The target is a transcriptional regulator of the HxlR family from Sporomusa ovata.

Target sequence: MEITKCPIEITLSLISGKWTILIIRELLEAGKRFGELHKSIRPISAKILTQQLREMETNGLIERKVFSEIPPRVEYSLTPLGKSLLPIMVAMRNWGLNATSKHKTKCHYCKQCEPV

Starting binder sequence: SREEVVNAVINVYLAKVVAYGKDSAYLKRAAELLKSEGGEEELKKVARKRLENMSEEELREMLEFLRNFRPEEFQ

Co-folded model of the target and the binder:
Amino acid sequence: MEITKCPIEITLSLISGKWTILIIRELLEAGKRFGELHKSIRPISAKILTQQLREMETNGLIERKVFSEIPPRVEYSLTPLGKSLLPIMVAMRNWGLNATSKHKTKCHYCKQCEPV
Amino acid sequence: SREEVVNAVINVYLAKVVAYGKDSAYLKRAAELLKSEGGEEELKKVARKRLENMSEEELREMLEFLRNFRPEEFQ
Repeated sequence: MEITKCPIEITLSLISGKWTILIIRELLEAGKRFGELHKSIRPISAKILTQQLREMETNGLIERKVFSEIPPRVEYSLTPLGKSLLPIMVAMRNWGLNATSKHKTKCHYCKQCEPV
Repeated sequence: SREEVVNAVINVYLAKVVAYGKDSAYLKRAAELLKSEGGEEELKKVARKRLENMSEEELREMLEFLRNFRPEEFQ
């Protein structure tokens, strides 16, 4: 794969999907099953969630964890690469809040994006 | 329908246990159950009990996972 002119384009290619950041946000504290993610992320369709999870797994942001039950239980978790996006997400959140200060917007969705 | 998805999950799961059960830690318990007399019906019963509380969407995701499951792809 040949790198374009700006590494920021690489980052955007990994996180620019409408749902990508929301999925990362849901996985910050713990791995989750498909049904848990589907329930937690507004009216995302199951088809779109499947596509997003597959793409994020291919990009190395998440991994499937398989537990030997009957049938096996599957959870999705952030990889170390996926977790390393947290400082970027915090910066994006803070920029968004400041850029929309005229609208007095508060973040209602993600404790996990708050600085530790 | 949900019941059709449940039946598909059971059928695909059973096929995977038969194909890979001796070679996969993830399927070992199911393969051991299958060895017993009447084990196929008992395996189906245990699996159905686990599936009865899952949403249709989660069942469809499990079906997709099982259809593509190969032991060498998971640890």

Every structure and every effect on binding described here is a computer prediction, not a measurement.

## Mutant 1: Y26R

Binder Y26 sits in a loop, with no known contacts because the starting design cannot be placed reliably on the target. How would Y26R fare against that design, our first incumbent? It is predicted to bind worse. This mutant cannot be placed either, so contacts offer no explanation.

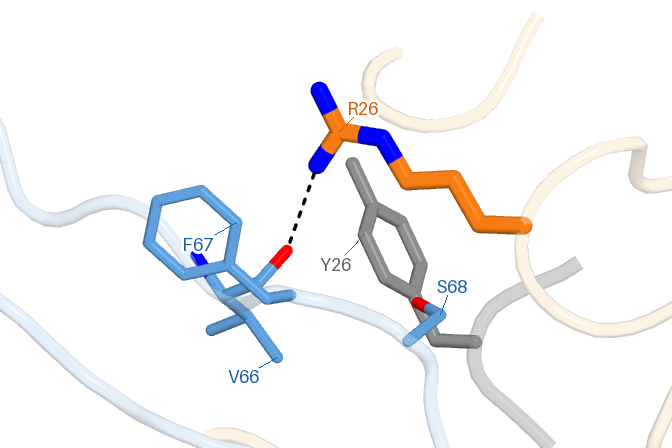
Y26R near target V66, F67 and S68, with the old side chain gray, the new one orange and target residues blue. In every panel, a dashed line is a polar contact in that particular model; the text goes by what most predictions agree on, which may be fewer bonds.

## Mutant 2: E58F

Binder E58, in helix 4, also has no established partner. Does E58F leave affinity intact? No, predicted affinity drops. The binding position stays uncertain, so we cannot tell whether the lost charge or the added bulk is responsible.

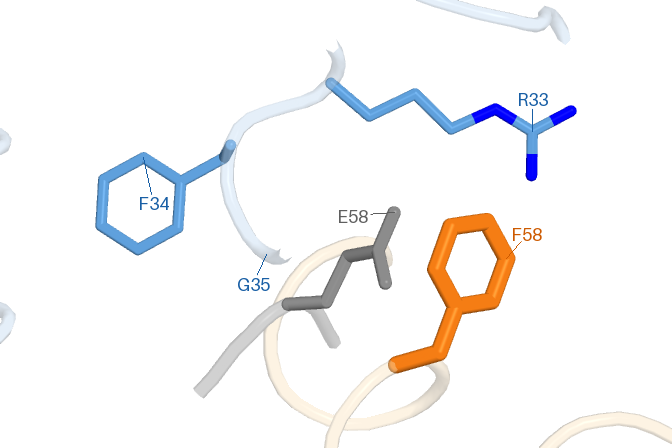
E58F near target R33, F34 and G35.

## Mutant 3: A47S

Binder A47 lies in helix 3, its contacts likewise unknown. Which way does A47S shift affinity? Upward, by prediction. The binder now takes up a defined position, with S47 resting against target P71. A small polar side chain seems to suit the edge of this loop, though no hydrogen bond appears to explain the gain. A47S is carried forward in the new incumbent.

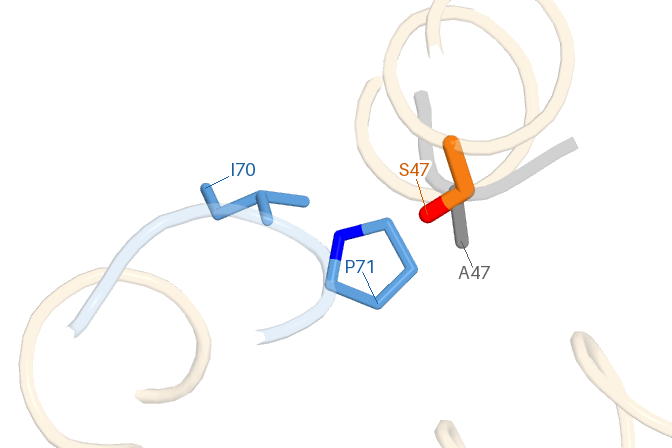
A47S beside target I70 and P71.

## Mutant 4: A25E

Binder A25, in a loop, only grazes target S68. Can A25E out-bind the incumbent? No, the prediction is a tie. E25 brushes S68 just as lightly, so the added charge probably lies too far out to matter. A25 stays.

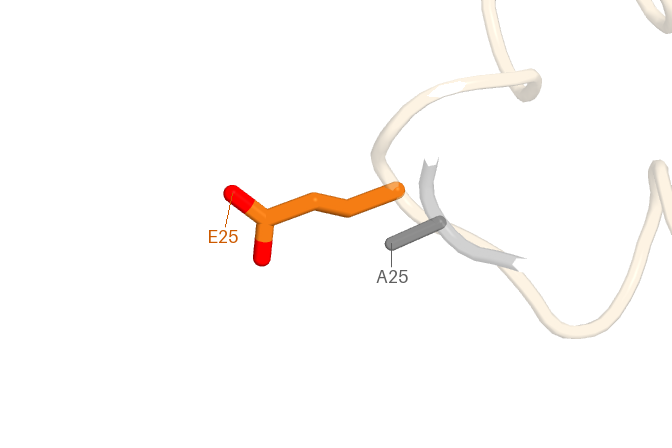
A25E, with no target residue near enough to draw.

## Mutant 5: L66Y

Binder L66, in helix 4, makes slight contact with target P72. If L66Y were built, would it beat the incumbent? Probably not; they are predicted to be even.

Y66 lies against target P71 and P72 and hydrogen-bonds to the P72 backbone, while binder L27 also settles against P72. But binder M62 leaves target P71, binder F65 leaves target V66, and binder E64 loses its salt bridge to target R54. Gains and losses plausibly cancel, and L66 stays.

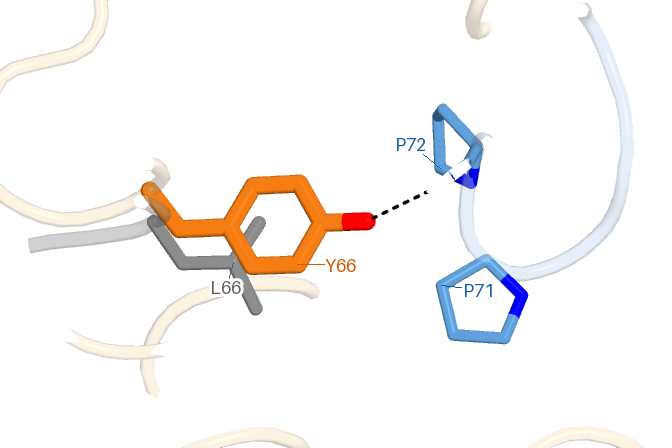
L66Y beside target P71 and P72.

## Mutant 6: R29H

Binder R29, in helix 2, hydrogen-bonds to the backbone of target S68. How would R29H compare with the incumbent? It is expected to be on par. The shorter histidine keeps no lasting contact with the target, which suggests that the bond adds little. The incumbent is unchanged.

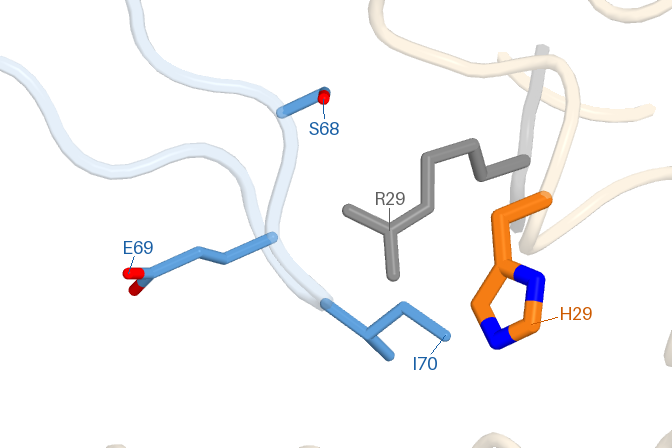
R29H near target S68, E69 and I70.

## Mutant 7: F65Y

Binder F65, in helix 4, rests on the target's strand residues V66 and V74. Does affinity survive F65Y? No, it is predicted to fall sharply. The binder no longer has a dependable position. Tyrosine adds only a hydroxyl, but valine side chains offer it no hydrogen-bond partner, so burying it there may be costly.

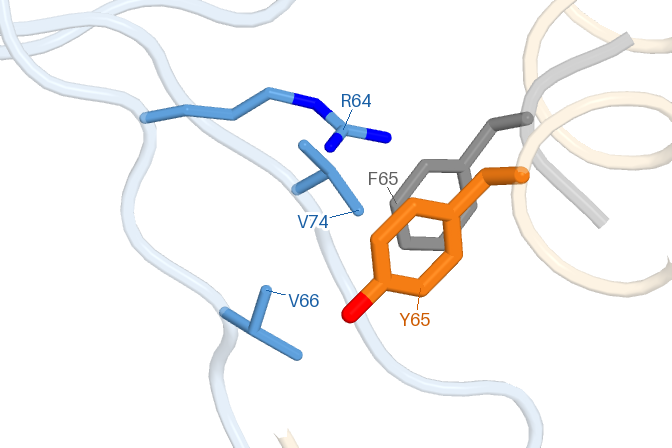
F65Y beside target R64, V66 and V74.

## Mutant 8: M62Q

Binder M62, in helix 4, leans on target P71. In which direction does M62Q move affinity? Neither; computed affinity is about the same. Q62 trades that contact for a hydrogen bond to the backbone of target P72. Glutamine is flexible and about as long as methionine, which may make the exchange an even one. M62 stays.

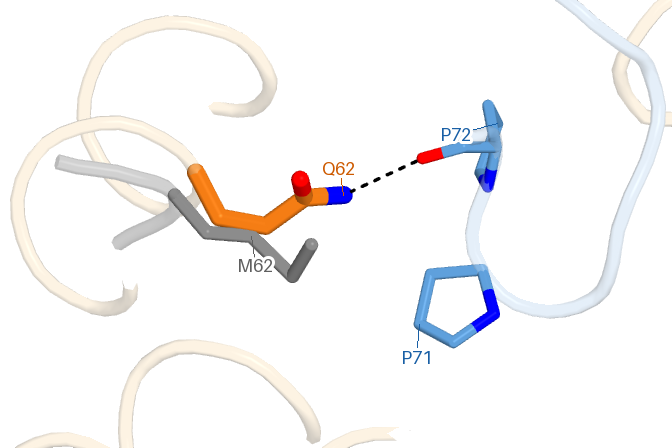
M62Q beside target P71 and P72.

## Mutant 9: F65H

Return to binder F65 and its partners, target V66 and V74. Can F65H outdo the incumbent? No, it is predicted to fall far short. The complex again becomes uncertain. Histidine keeps a flat ring, but a smaller and more polar one, suggesting that aromatic character alone does not satisfy these valines.

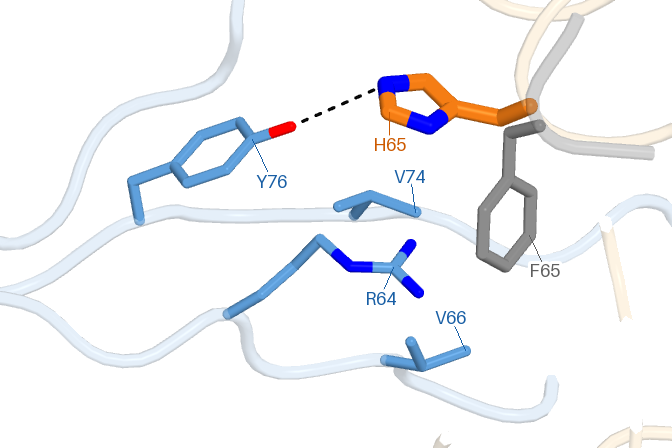
F65H beside target R64, V66, V74 and Y76.

## Mutant 10: F65K

F65K puts a flexible, charged chain in place of the ring that covers target V66 and V74. Would it beat the incumbent? Probably not; its modelled binding is far weaker. No reliable binding position remains. Like tyrosine and histidine, lysine brings a polar group to a greasy patch, a likely common cause of their losses.

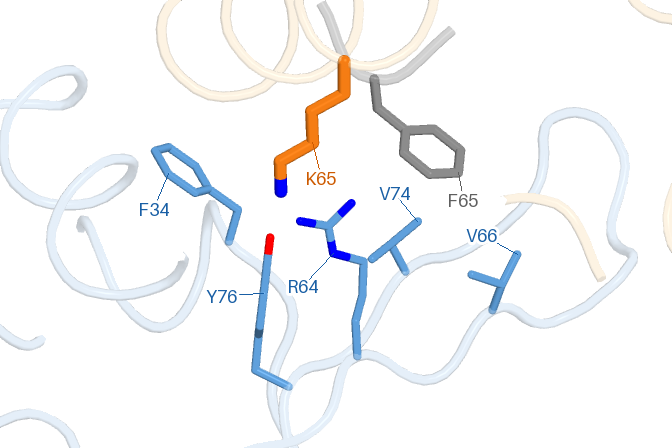
F65K laid onto the earlier design's pose, near target F34, R64, V66, V74 and Y76.

## Mutant 11: E57T

Binder E57, in helix 4, lies against H38 and A46 in the target's helices. How would E57T fare against the incumbent? Worse, the prediction says. The mutant cannot be placed with confidence. Threonine is shorter and uncharged, so glutamate's reach or its acidic tip may matter here.

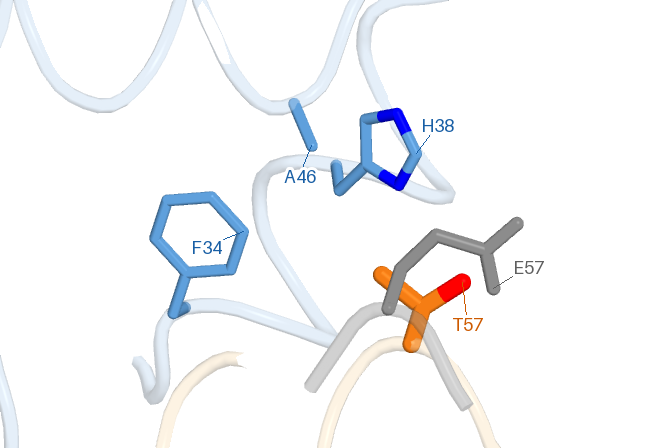
E57T near target F34, H38 and A46.

## Mutant 12: L51K

Binder L51, in helix 3, nestles against target P71. Does L51K preserve affinity? No, the predicted drop is large. The binder loses its defined position. Leucine gives the proline ring a nonpolar partner, whereas lysine probably brings a charge that is hard to shield from water without penalty.

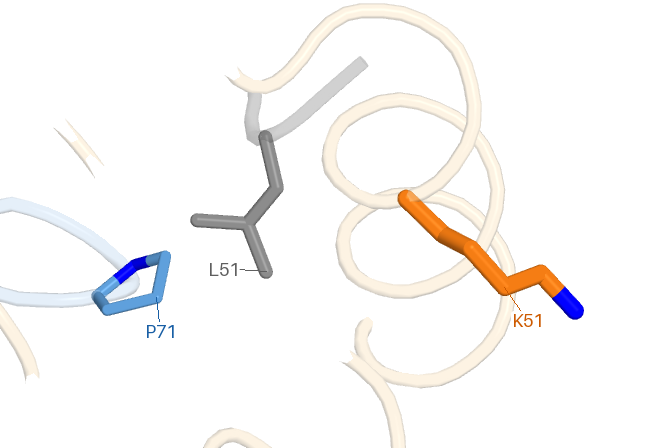
L51K laid onto the earlier design's pose, beside target P71.

## Mutant 13: E61W

Binder E61, in helix 4, contacts target F34 and hydrogen-bonds to target T50. Which way does E61W push affinity? Strongly upward, according to the prediction.

W61 lies against target F34, V74 and Y76 and hydrogen-bonds to Y76, while binder F74 gains contact with target R64. The bond to T50 goes, as do binder M62's contact with target P71 and binder E64's salt bridge to target R54. The broad indole probably covers this aromatic, nonpolar patch well enough to outweigh those losses. The incumbent becomes A47S/E61W.

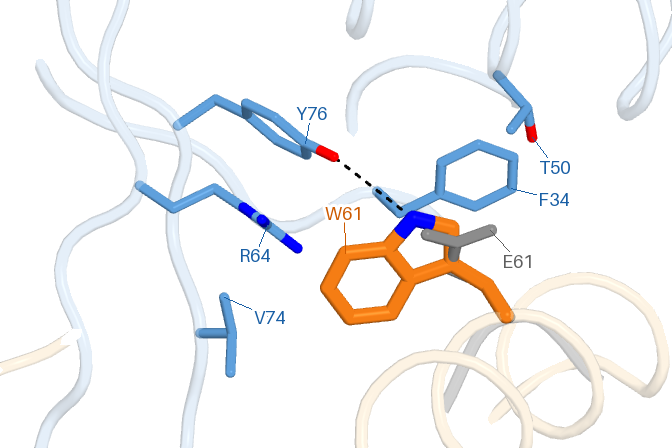
E61W among target F34, T50, R64, V74 and Y76.

## Mutant 14: E57L

Binder E57 still touches target H38 and A46. Can E57L out-bind the incumbent? No, it is expected to fall short. L57 keeps both contacts and adds target F34, so contacts alone do not explain the loss. Leucine and threonine both remove the carboxylate, hinting that an acidic group suits the surroundings of H38.

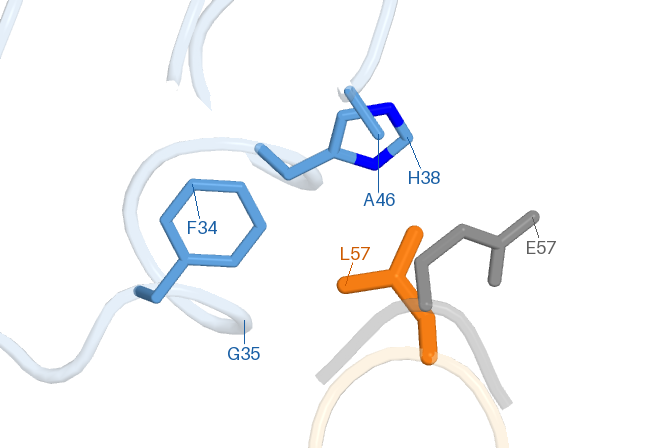
E57L near target F34, G35, H38 and A46.

## Mutant 15: L27F

Binder L27, in a loop, just brushes target P72. If L27F were made, would it beat the incumbent? Yes, it is predicted to. F27 touches P72 no more firmly, but binder F69 now meets target V66. The benefit may be indirect, with the larger ring adjusting how the binder sits. The incumbent becomes L27F/A47S/E61W.

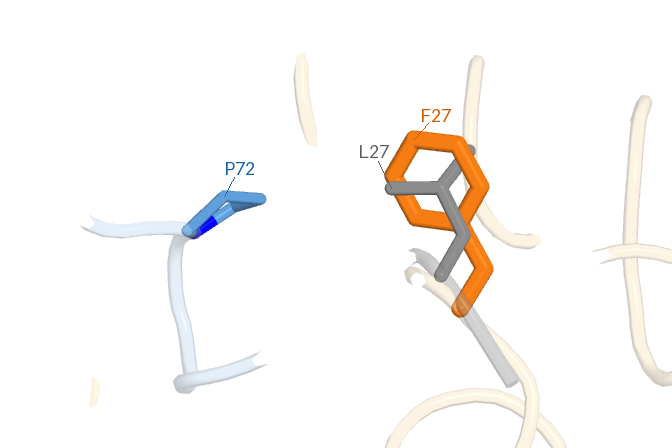
L27F near target P72.

## Mutant 16: M62I

Binder M62 now has only glancing contact with target P72. How would M62I compare with the incumbent? It is expected to fare far worse. The binding position becomes uncertain, which the loss of so faint a contact hardly explains. Glutamine was tolerated in an earlier incumbent, so isoleucine's branching next to the backbone may disturb helix 4 or its fit.

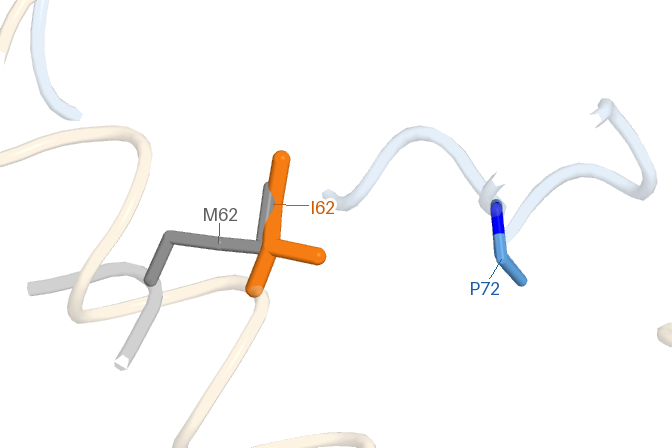
M62I near target P72.

## What this target wants

The best design is L27F/A47S/E61W. It is predicted to bind far better than the start, and its interface is modelled with confidence.

Final binder sequence: SREEVVNAVINVYLAKVVAYGKDSAYFKRAAELLKSEGGEEELKKVSRKRLENMSEEELRWMLEFLRNFRPEEFQ

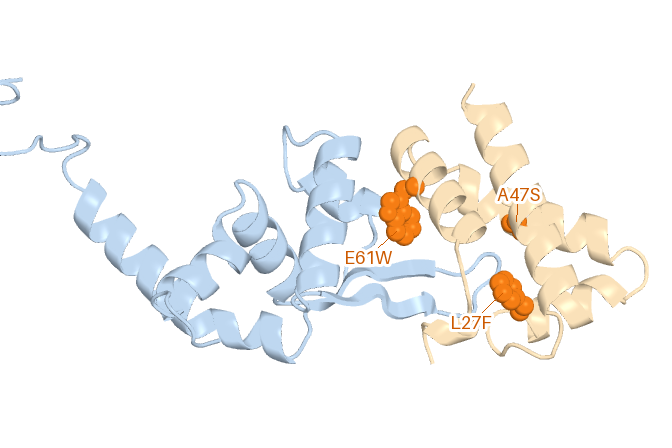
The whole final complex, with the target pale blue, the binder pale orange and side chains that differ from the start as orange spheres.

The predictions favor large, mostly nonpolar rings over the target's strands and neighboring F34. Binder W61 covers target F34, V74 and Y76, and binder F65 covers target R64, V66 and V74. Binder Y26, F69 and F74 add contacts around target V66.

They also favor a largely nonpolar cradle for the target's I70 to P72 loop, supplied by binder Y13, A30, L43, V46 and L51, with serine preferred to alanine at 47. Binder R50 hydrogen-bonds to that loop's backbone and forms a salt bridge with target E69. Of these positions, only 47 and 51 were varied. Nearby, phenylalanine at binder 27 appears to help indirectly.

By the target's helices, the predictions favor keeping glutamates: binder E57 against target H38 and A46, and binder E58, which forms a salt bridge with target R33 and hydrogen-bonds to the backbone of target G35.

On the binder, they argue most strongly against polar groups at 65, lysine at 51 and isoleucine at 62, and also against removing either of those glutamates or putting arginine at 26. Positions 25, 29 and 66 tolerate the replacements tried, and extra contacts alone do not guarantee better predicted binding.